The target was a nucleotidyltransferase domain-containing protein from Spirochaetota.

Target sequence: MNFGFTDRQKNLLKHILSKYIGSGAVIVYGSRANGKYTERSDVDLVIRGCNENSERLLLSIKDEIDESDFPFLVDIQYYESIKNPELINHINHVGKIIFECGKAH

Starting minibinder: QKNFLKIISKLKTKKDLRIMIRILLGMVIATSAKIKALKKILKAQGKPNKKIEKKIEKLYKIYDRLKFQMSIAKKKLAAQ

Folding the sequences together gives this model.
């Protein structure tokens, strides 16, 4: 699954995420995970199993993505903070891991 | 784009280029925030709104242009 990213874009996103996220995994969900995206679709990201839950971290990631050559807007939140059961079910059903901390590939 | 190219050609020092990049980044972040806010309004309305959709598309054009301009400034800085 390439989520509508080139290999370069996917690697750039993973590189940025790796600077900030020291535990857990990052999951793509929403239209880019289920293949129903357009060029202007946001990238919906959720961090699961991270020891950190600060909003400052999320803002830092979004700002670095805006500074980079990554061309898509991202929305990022913590999995453990989600209260909407329909969103949790969607993530569990269609979500795809894009980055796992501590895994060499 | 002609106005940006004229401005960037006059920036001769690493300091000037770093300032330009910082300004462009601030504009990129502000534009991104405006797009996200308008998308939130569309979602809350639950139906199409061509006025807001047109504003979003104009902001995306600005966003793409600013990121391209920042890319040019970064390449010039690296060539110093």
């Amino acid at each position: 699954m390439n989520f509508g990213f080139t290999d370069r874009q996917k690697n750039l996103l993973k590189h940025i995420l790796s600077k900030y996220i020291g535990s857990g995994a990052v999951i793509v969900y929403g239209s880019r995970a289920n293949g129903k995206y357009t060029e202007r679709s946001d990238v919906d990201l959720v961090i699961r199993g991270c020891n950190e839950n600060s909003e400052r971290l999320l803002l830092s990631i979004k700002d670095e993505i805006d500074e980079s050559d990554f061309p898509f807007l991202v929305d990022i939140q913590y999995y453990e903070s989600i209260k909407n059961p329909e969103l949790i079910n969607h993530i569990n059903h269609v979500g795809k891991i894009i980055f796992e901390c501590g895994k060499a590939h | 784009q002609k106005n940006f190219l004229k401005i960037i050609s006059k920036l001769k020092t690493k300091k000037d280029l770093r300032i330009m990049i910082r300004i462009l980044l601030g504009m990129v972040i502000a534009t991104s925030a405006k797009i996200k806010a308008l998308k939130k309004i569309l979602k809350a309305q639950g139906k199409p709104n061509k006025k807001i959709e047109k504003k979003i598309e104009k902001l995306y054009k600005i966003y793409d242009r600013l990121k391209f301009q920042m890319s040019i400034a970064k390449k010039k800085l690296a060539a110093q």

The structures and binding effects described here, however plausible, were computed rather than measured.

The first variant changed binder Lys36 to Asp and Tyr60 to His. Lys36 had hydrogen-bonded to the backbone of target Val74 near the like-charged Lys62, Tyr60 had engaged target Arg40, and both had rested on target Leu73. Predicted binding was far weaker. No reliable complex emerged, and the effects of the two substitutions could not be separated.

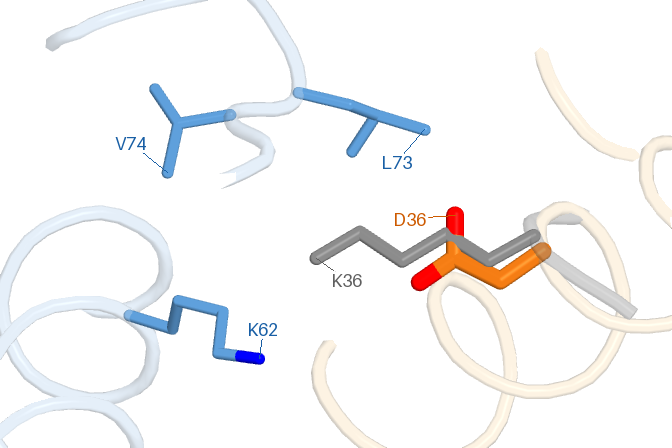
Lys36 to Asp on the starting pose near target Lys62, Leu73 and Val74, with the old side chain gray, the new one orange and target residues blue. These views use one predicted model apiece and draw its polar contacts as dashes; the text counts only contacts that most of the models share.

Next, binder Leu25 was changed to Gln, Glu57 to Ile and Lys67 to His. Leu25 had lain against target Glu67, Glu57 had paired with target Arg40, and Lys67 had hydrogen-bonded to the backbone of target Ile65, Asp66, Ser68 and Phe70. The variant ranked far worse. Its placement was uncertain, perhaps in part because histidine cannot match lysine's reach into that loop.

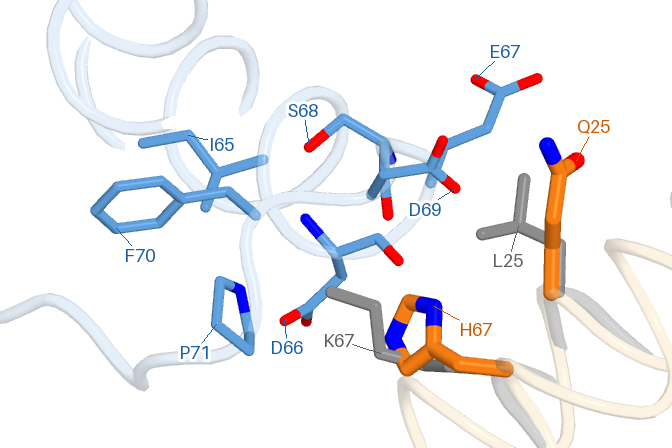
Lys67 to His and Leu25 to Gln on the starting pose, beside target Ile65 through Pro71.

Another variant combined binder Leu25 to Ile, Ser32 to Asp and Lys67 to Gly. Leu25 and Lys67 had made the contacts just described, and Ser32 had hydrogen-bonded to target Asp66. Computed binding fell steeply, with no dependable pose. Glycine removed the amine that held the target backbone, and aspartate would have faced another acid; either could have contributed.

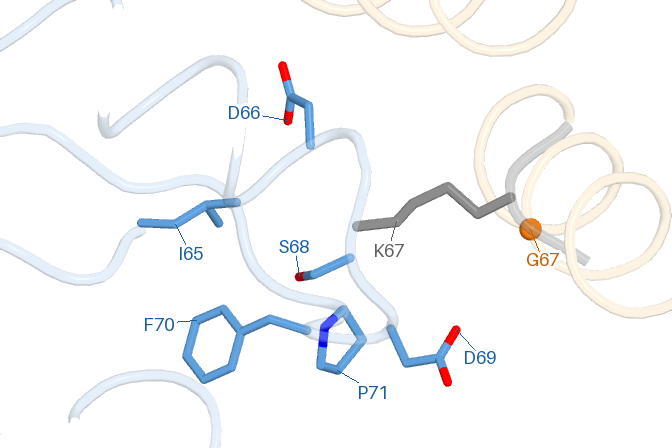
Lys67 to Gly on the starting pose, near target Ile65, Asp66, Ser68 and Phe70.

Binder Ile35 to Met was paired with Lys74 to Glu. Ile35 had touched target Leu73, while Lys74 had held target Glu67 through a salt bridge and a backbone hydrogen bond. The pair ranked far below the incumbent, still the starting design, and was not docked convincingly. Repulsion between the glutamates was a plausible cause, although the methionine was not tested alone.

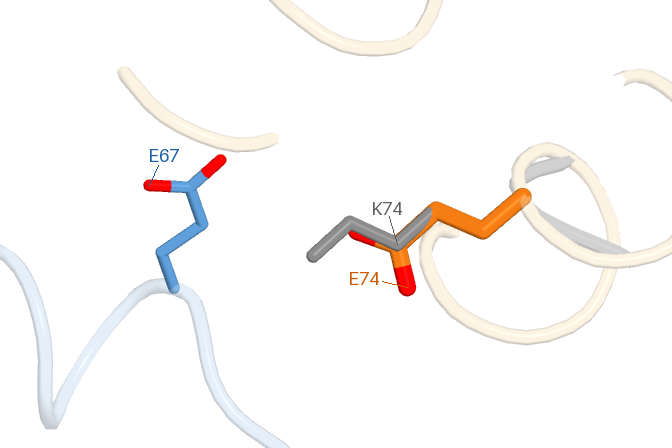
Lys74 to Glu on the starting pose, opposite target Glu67.

Binder Val28 to Thr, Lys39 to Tyr and Tyr63 to Leu followed. Val28 had rested on target Asp66, Lys39 had engaged target Asp42 and the Arg40 backbone, and Tyr63 had hydrogen-bonded to target Asp66 while touching Leu73. Predicted binding was much weaker. The pose was unresolved, possibly reflecting the combined loss of a positive charge and a well-placed aromatic ring.

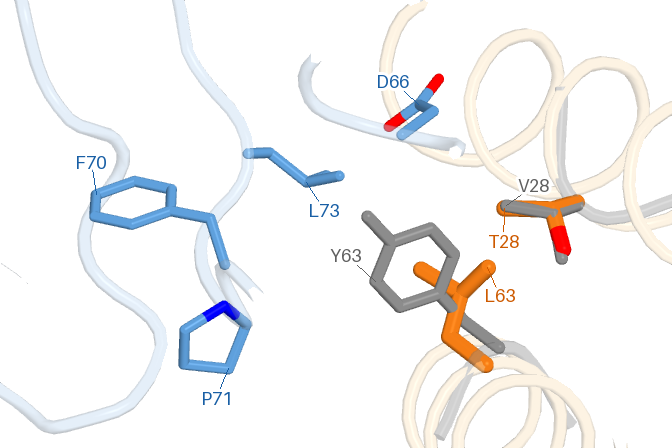
Tyr63 to Leu and Val28 to Thr on the starting pose, near target Asp66, Phe70, Pro71 and Leu73.

Binder Leu25, which lay against target Glu67, was then changed to Met alone. Computed binding went down. Methionine kept the contact, but binder Lys74 lost its salt bridge to the same glutamate, suggesting that the more flexible side chain supported that residue less well.

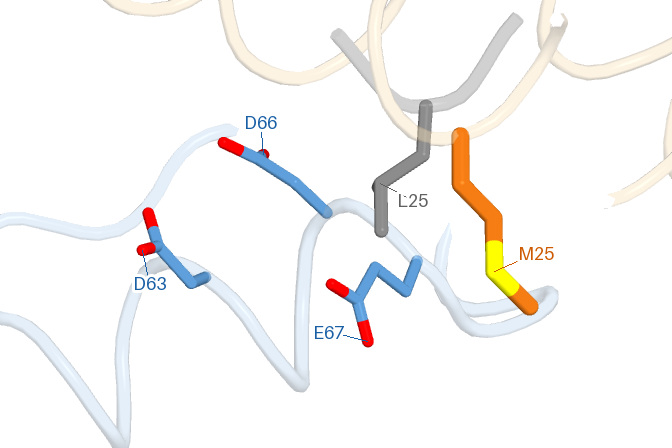
Leu25 to Met beside target Asp63, Asp66 and Glu67.

Binder Lys61 to Arg altered a residue that only grazed target Arg40. This variant ranked worse. Arginine remained just as peripheral, and the contacts did not explain the decline.

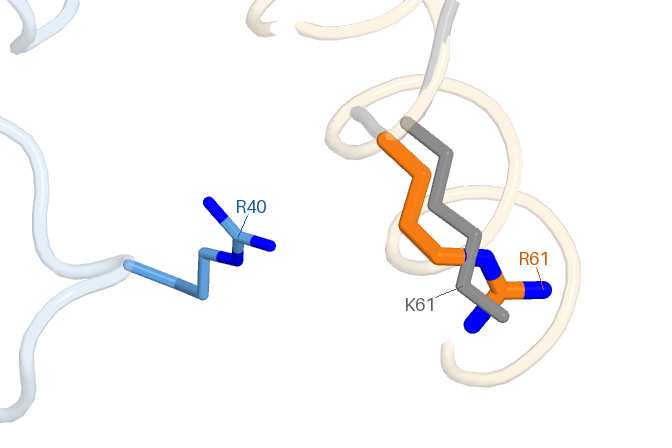
Lys61 to Arg near target Arg40.

Binder Leu25 to His and Met70 to Arg replaced two residues that leaned on target Glu67. Predicted binding was weaker. Both still touched that glutamate; His25 also reached target Asp66, and Arg70 hydrogen-bonded to the target backbone from Asp66 to Ser68. However, binder Val28 and Tyr63 lost their contacts with target Asp66, and binder Lys36 lost its bond to target Val74. The new interactions apparently did not make up for the old.

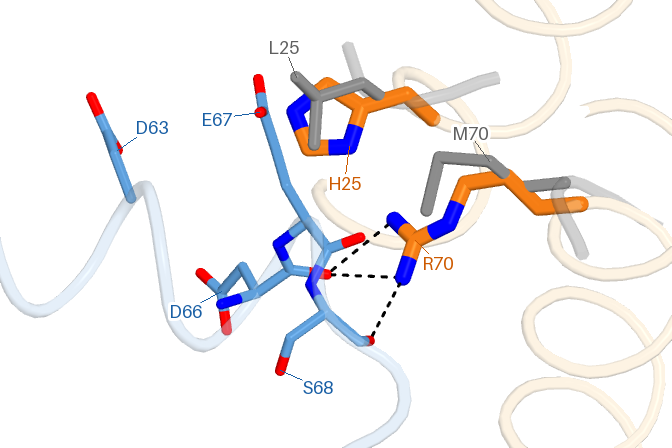
Met70 to Arg and Leu25 to His beside target Asp63, Asp66, Glu67 and Ser68.

Binder Asp64, a salt-bridge partner of target Arg40, was changed to Gln. Computed binding was essentially unchanged, and the incumbent was kept. Gln64 hydrogen-bonded to the backbone of target Glu39, and binder Tyr60 gained backbone bonds to target Ser41 and Leu73, while binder Lys36 and Lys39 lost theirs. The gains and losses seemed to cancel.

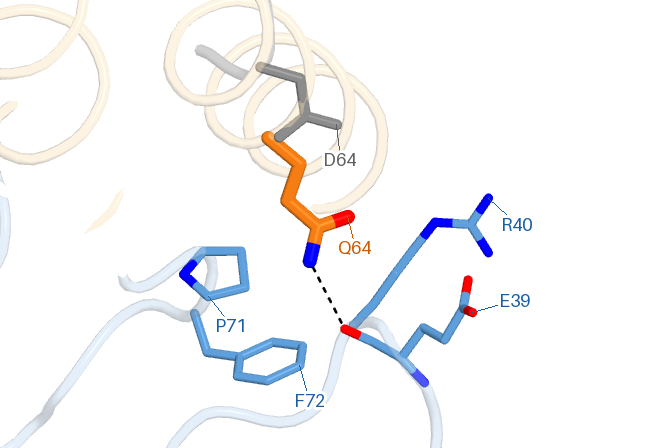
Asp64 to Gln near target Glu39, Arg40, Pro71 and Phe72.

The next variant carried binder Tyr60 to Glu and Met70 to Arg. Tyr60 had contacted target Arg40 and Leu73, and Met70 had touched target Glu67. It ranked far worse and had no trustworthy pose. An acid near target Asp42 may have been unfavorable, but the two substitutions were not isolated.

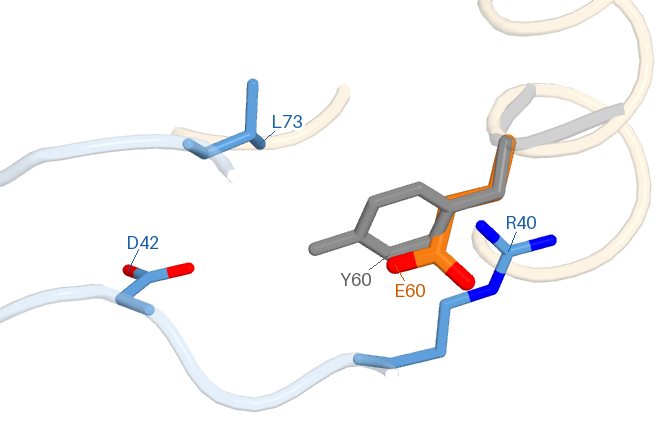
Tyr60 to Glu on the starting pose, near target Arg40, Asp42 and Leu73.

Binder Val28 to Pro changed a helical residue resting on target Asp66. Computed binding declined. Proline retained that contact and some new ones appeared nearby, but binder Met70 lost touch with target Glu67, and binder Lys74 lost its salt bridge there. Lacking a backbone amide hydrogen, proline may have disturbed the second helix and shifted the fit.

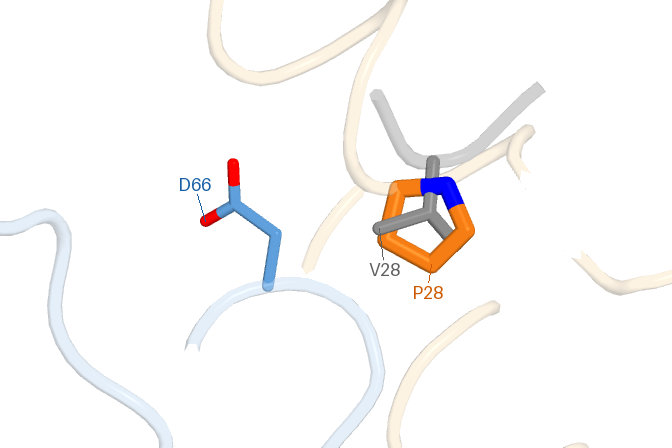
Val28 to Pro beside target Asp66.

Binder Tyr63, which hydrogen-bonded to target Asp66 and touched Leu73, was changed to Trp. Predicted binding was stronger, and this variant became the incumbent. Tryptophan gave up the hydrogen bond but spread across target Pro71, Phe72 and Leu73. Its larger ring probably covered this nonpolar stretch of loop more completely.

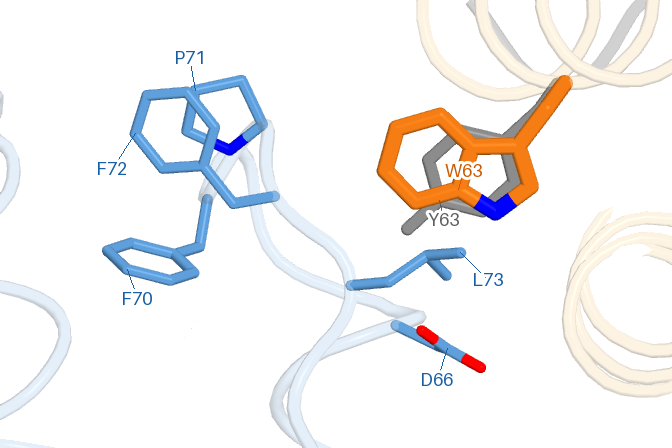
Tyr63 to Trp near target Asp66 and Phe70 through Leu73.

With Trp63 in place, binder Leu25 was changed to Arg, Asp64 to Tyr and Lys67 to Tyr. Leu25 had touched target Asp66 and Glu67, Asp64 had paired with target Arg40, and Lys67 had bonded to the backbone of target Asp66, Ser68 and Phe70. Computed binding dropped sharply, leaving the pose undefined. Every replacement of Lys67 had now accompanied such a drop, consistent with a need for its amine, though always alongside other substitutions.

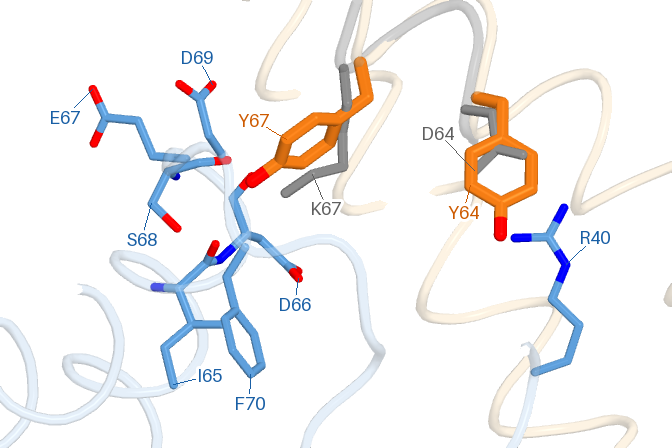
Lys67 to Tyr and Asp64 to Tyr on the incumbent's pose, near target Arg40 and Ile65 through Phe70.

Binder Lys39 to Ile replaced a residue that formed a salt bridge with target Asp42 and a hydrogen bond with the Arg40 backbone. The variant ranked far worse. No credible complex was obtained. Isoleucine's side chain could make neither interaction, which suggested that this lysine was an important anchor.

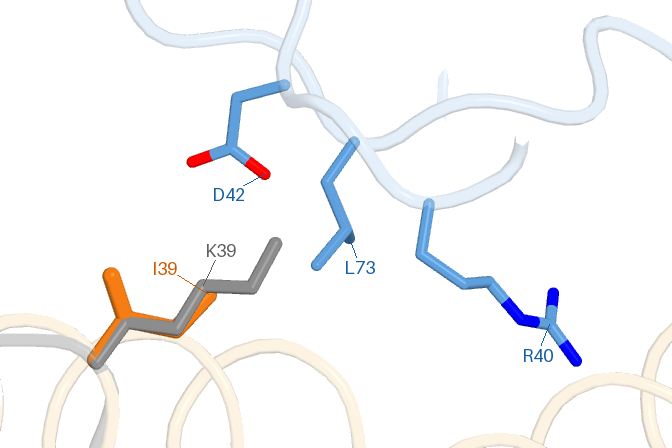
Lys39 to Ile on the incumbent's pose, near target Arg40, Asp42 and Leu73.

Binder Leu25, lying across target Asp66 and Glu67, was next changed to Lys. Predicted binding was far weaker. Lysine formed a salt bridge with target Glu67 but no longer touched Asp66, and binder Ile29 lost contact with target Asp63. As with methionine, the result implied that leucine's shape mattered here, even against an acidic surface.

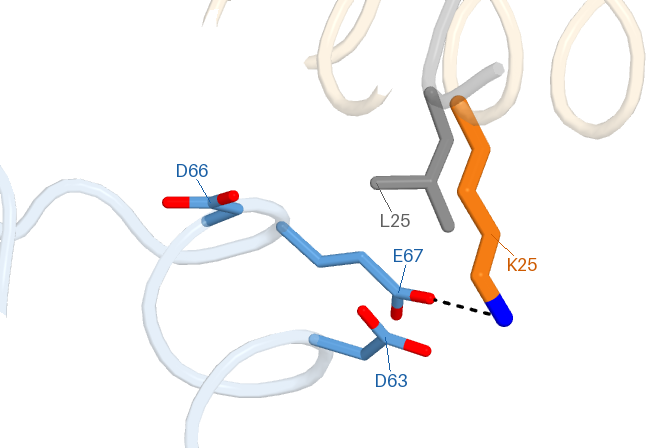
Leu25 to Lys beside target Asp63, Asp66 and Glu67.

Binder Val28 to Tyr was combined with Trp63 to Phe. Val28 had rested on target Asp66, and Trp63 had covered target Pro71, Phe72 and Leu73. Computed binding went down greatly, and the binder could not be placed with confidence. Crowding by the tyrosine and reduced coverage by the phenylalanine were both possible causes.

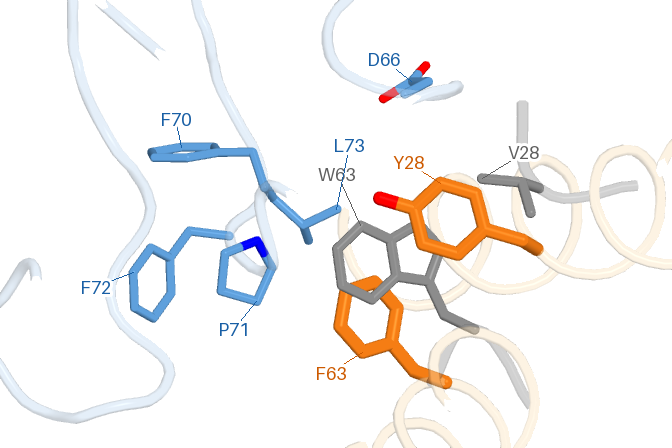
Trp63 to Phe and Val28 to Tyr on the incumbent's pose, near target Asp66 and Phe70 through Leu73.

Binder Ser32 to Arg and Tyr60 to Lys were made together. Ser32 had hydrogen-bonded to target Asp66, and Tyr60 had contacted target Arg40 and Leu73. The variant ranked better and became the incumbent. Arg32 formed salt bridges with target Asp63 and Asp66 and lay against Leu73 and the like-charged Lys62, while Lys60 paired with target Asp42. Binder Lys74 gained a bridge to target Asp69, although binder Lys36 and Lys39 lost their backbone bonds. Better charge matching probably outweighed the losses, but neither substitution could be credited alone.

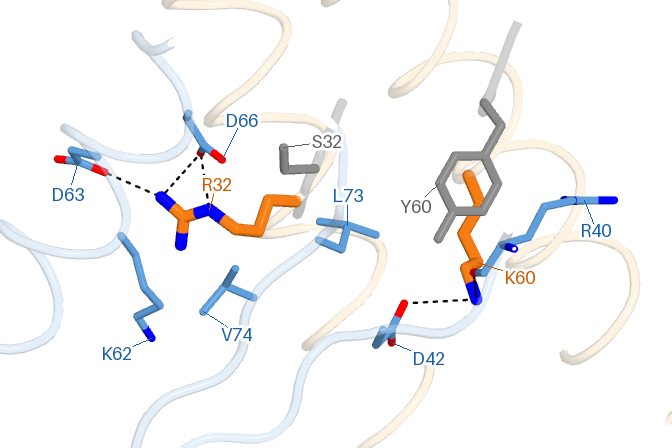
Ser32 to Arg and Tyr60 to Lys among target Arg40, Asp42, Lys62, Asp63, Asp66 and Leu73.

In that background, binder Val28, still resting on target Asp66, was changed to Ala. Predicted binding became much weaker. Alanine scarcely reached the aspartate, and binder Met70 lost contact with target Glu67. Together with the proline result, this suggested that valine's bulk and shape helped seat the neighboring residues.

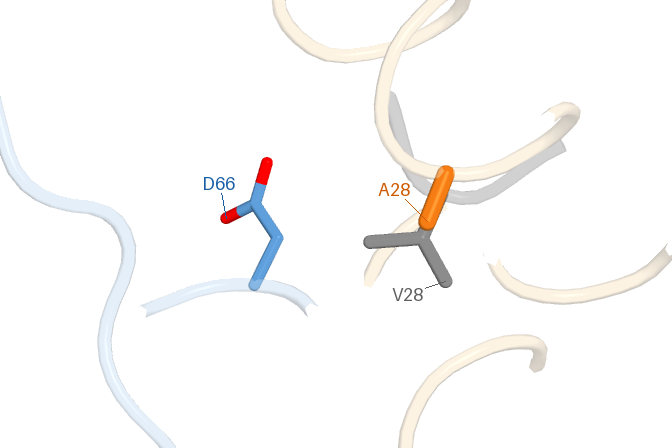
Val28 to Ala beside target Asp66.

Binder Lys36 to Asp, Lys61 to Glu and Phe68 to Gln were then combined. Lys36 had sat near the like-charged target Lys62, and the other two had made no lasting target contact. Computed binding went up, and all three substitutions were kept. Asp36 formed a salt bridge with target Lys62, despite lying near Asp75; Glu61 only brushed target Arg40, and Gln68 remained out of contact. Binder Lys39 gained a bridge to target Asp75, Trp63 a hydrogen bond to target Asp66, and Asp64 a bridge to target Arg40. Turning repulsion into attraction at position 36 may have helped, but it was not isolated. The same substitution had ranked far worse alongside His60 in the starting design, so any benefit presumably depended on its surroundings.

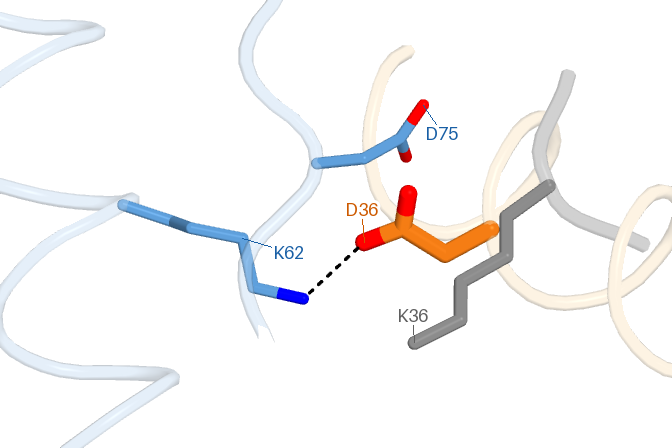
Lys36 to Asp near target Lys62 and Asp75.

This last variant was the best overall, ranking far above the starting design with a confidently predicted interface. It carried Arg32, Asp36, Lys60, Glu61, Trp63 and Gln68.

Final sequence: QKNFLKIISKLKTKKDLRIMIRILLGMVIATRAKIDALKKILKAQGKPNKKIEKKIEKLKEIWDRLKQQMSIAKKKLAAQ

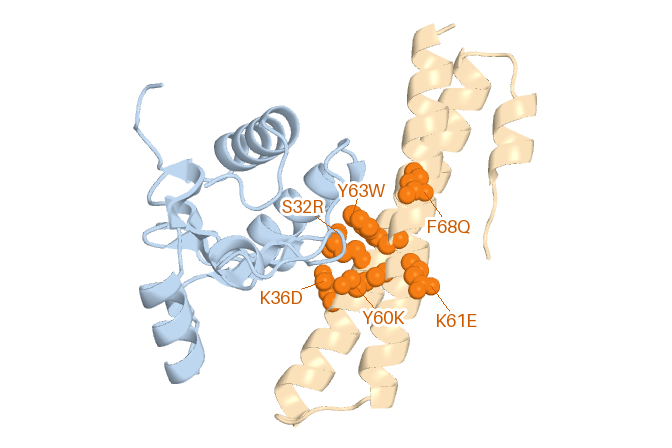
The final complex, with the target pale blue, the binder pale orange and side chains that differ from the start as orange spheres.

For this target, the predictions favored a binder whose second and third helices matched a largely acidic surface with long, positive side chains. Binder Arg32 met target Asp63 and Asp66, Lys39 and Lys60 met target Asp42, and Lys74 met target Asp69, while Lys67 held the backbone of the target's helix end and adjoining loop. Acids were accommodated opposite positive residues, with binder Asp36 facing target Lys62, and binder Glu57 and the replaceable Asp64 facing target Arg40. The preferred nonpolar contacts were a large aromatic ring at binder position 63, over target Pro71 to Leu73, and branched side chains at binder positions 25 and 28, against target Asp66 and Glu67.

The predictions disfavored removing the charge of binder Lys39, putting Met or Lys at position 25, and putting Ala or Pro at position 28. Less certainly, because these substitutions came only in combination, they argued against replacing binder Lys67 or placing acids at binder positions 32, 60 and 74. A new salt bridge did not by itself strengthen predicted binding when close packing was lost with it.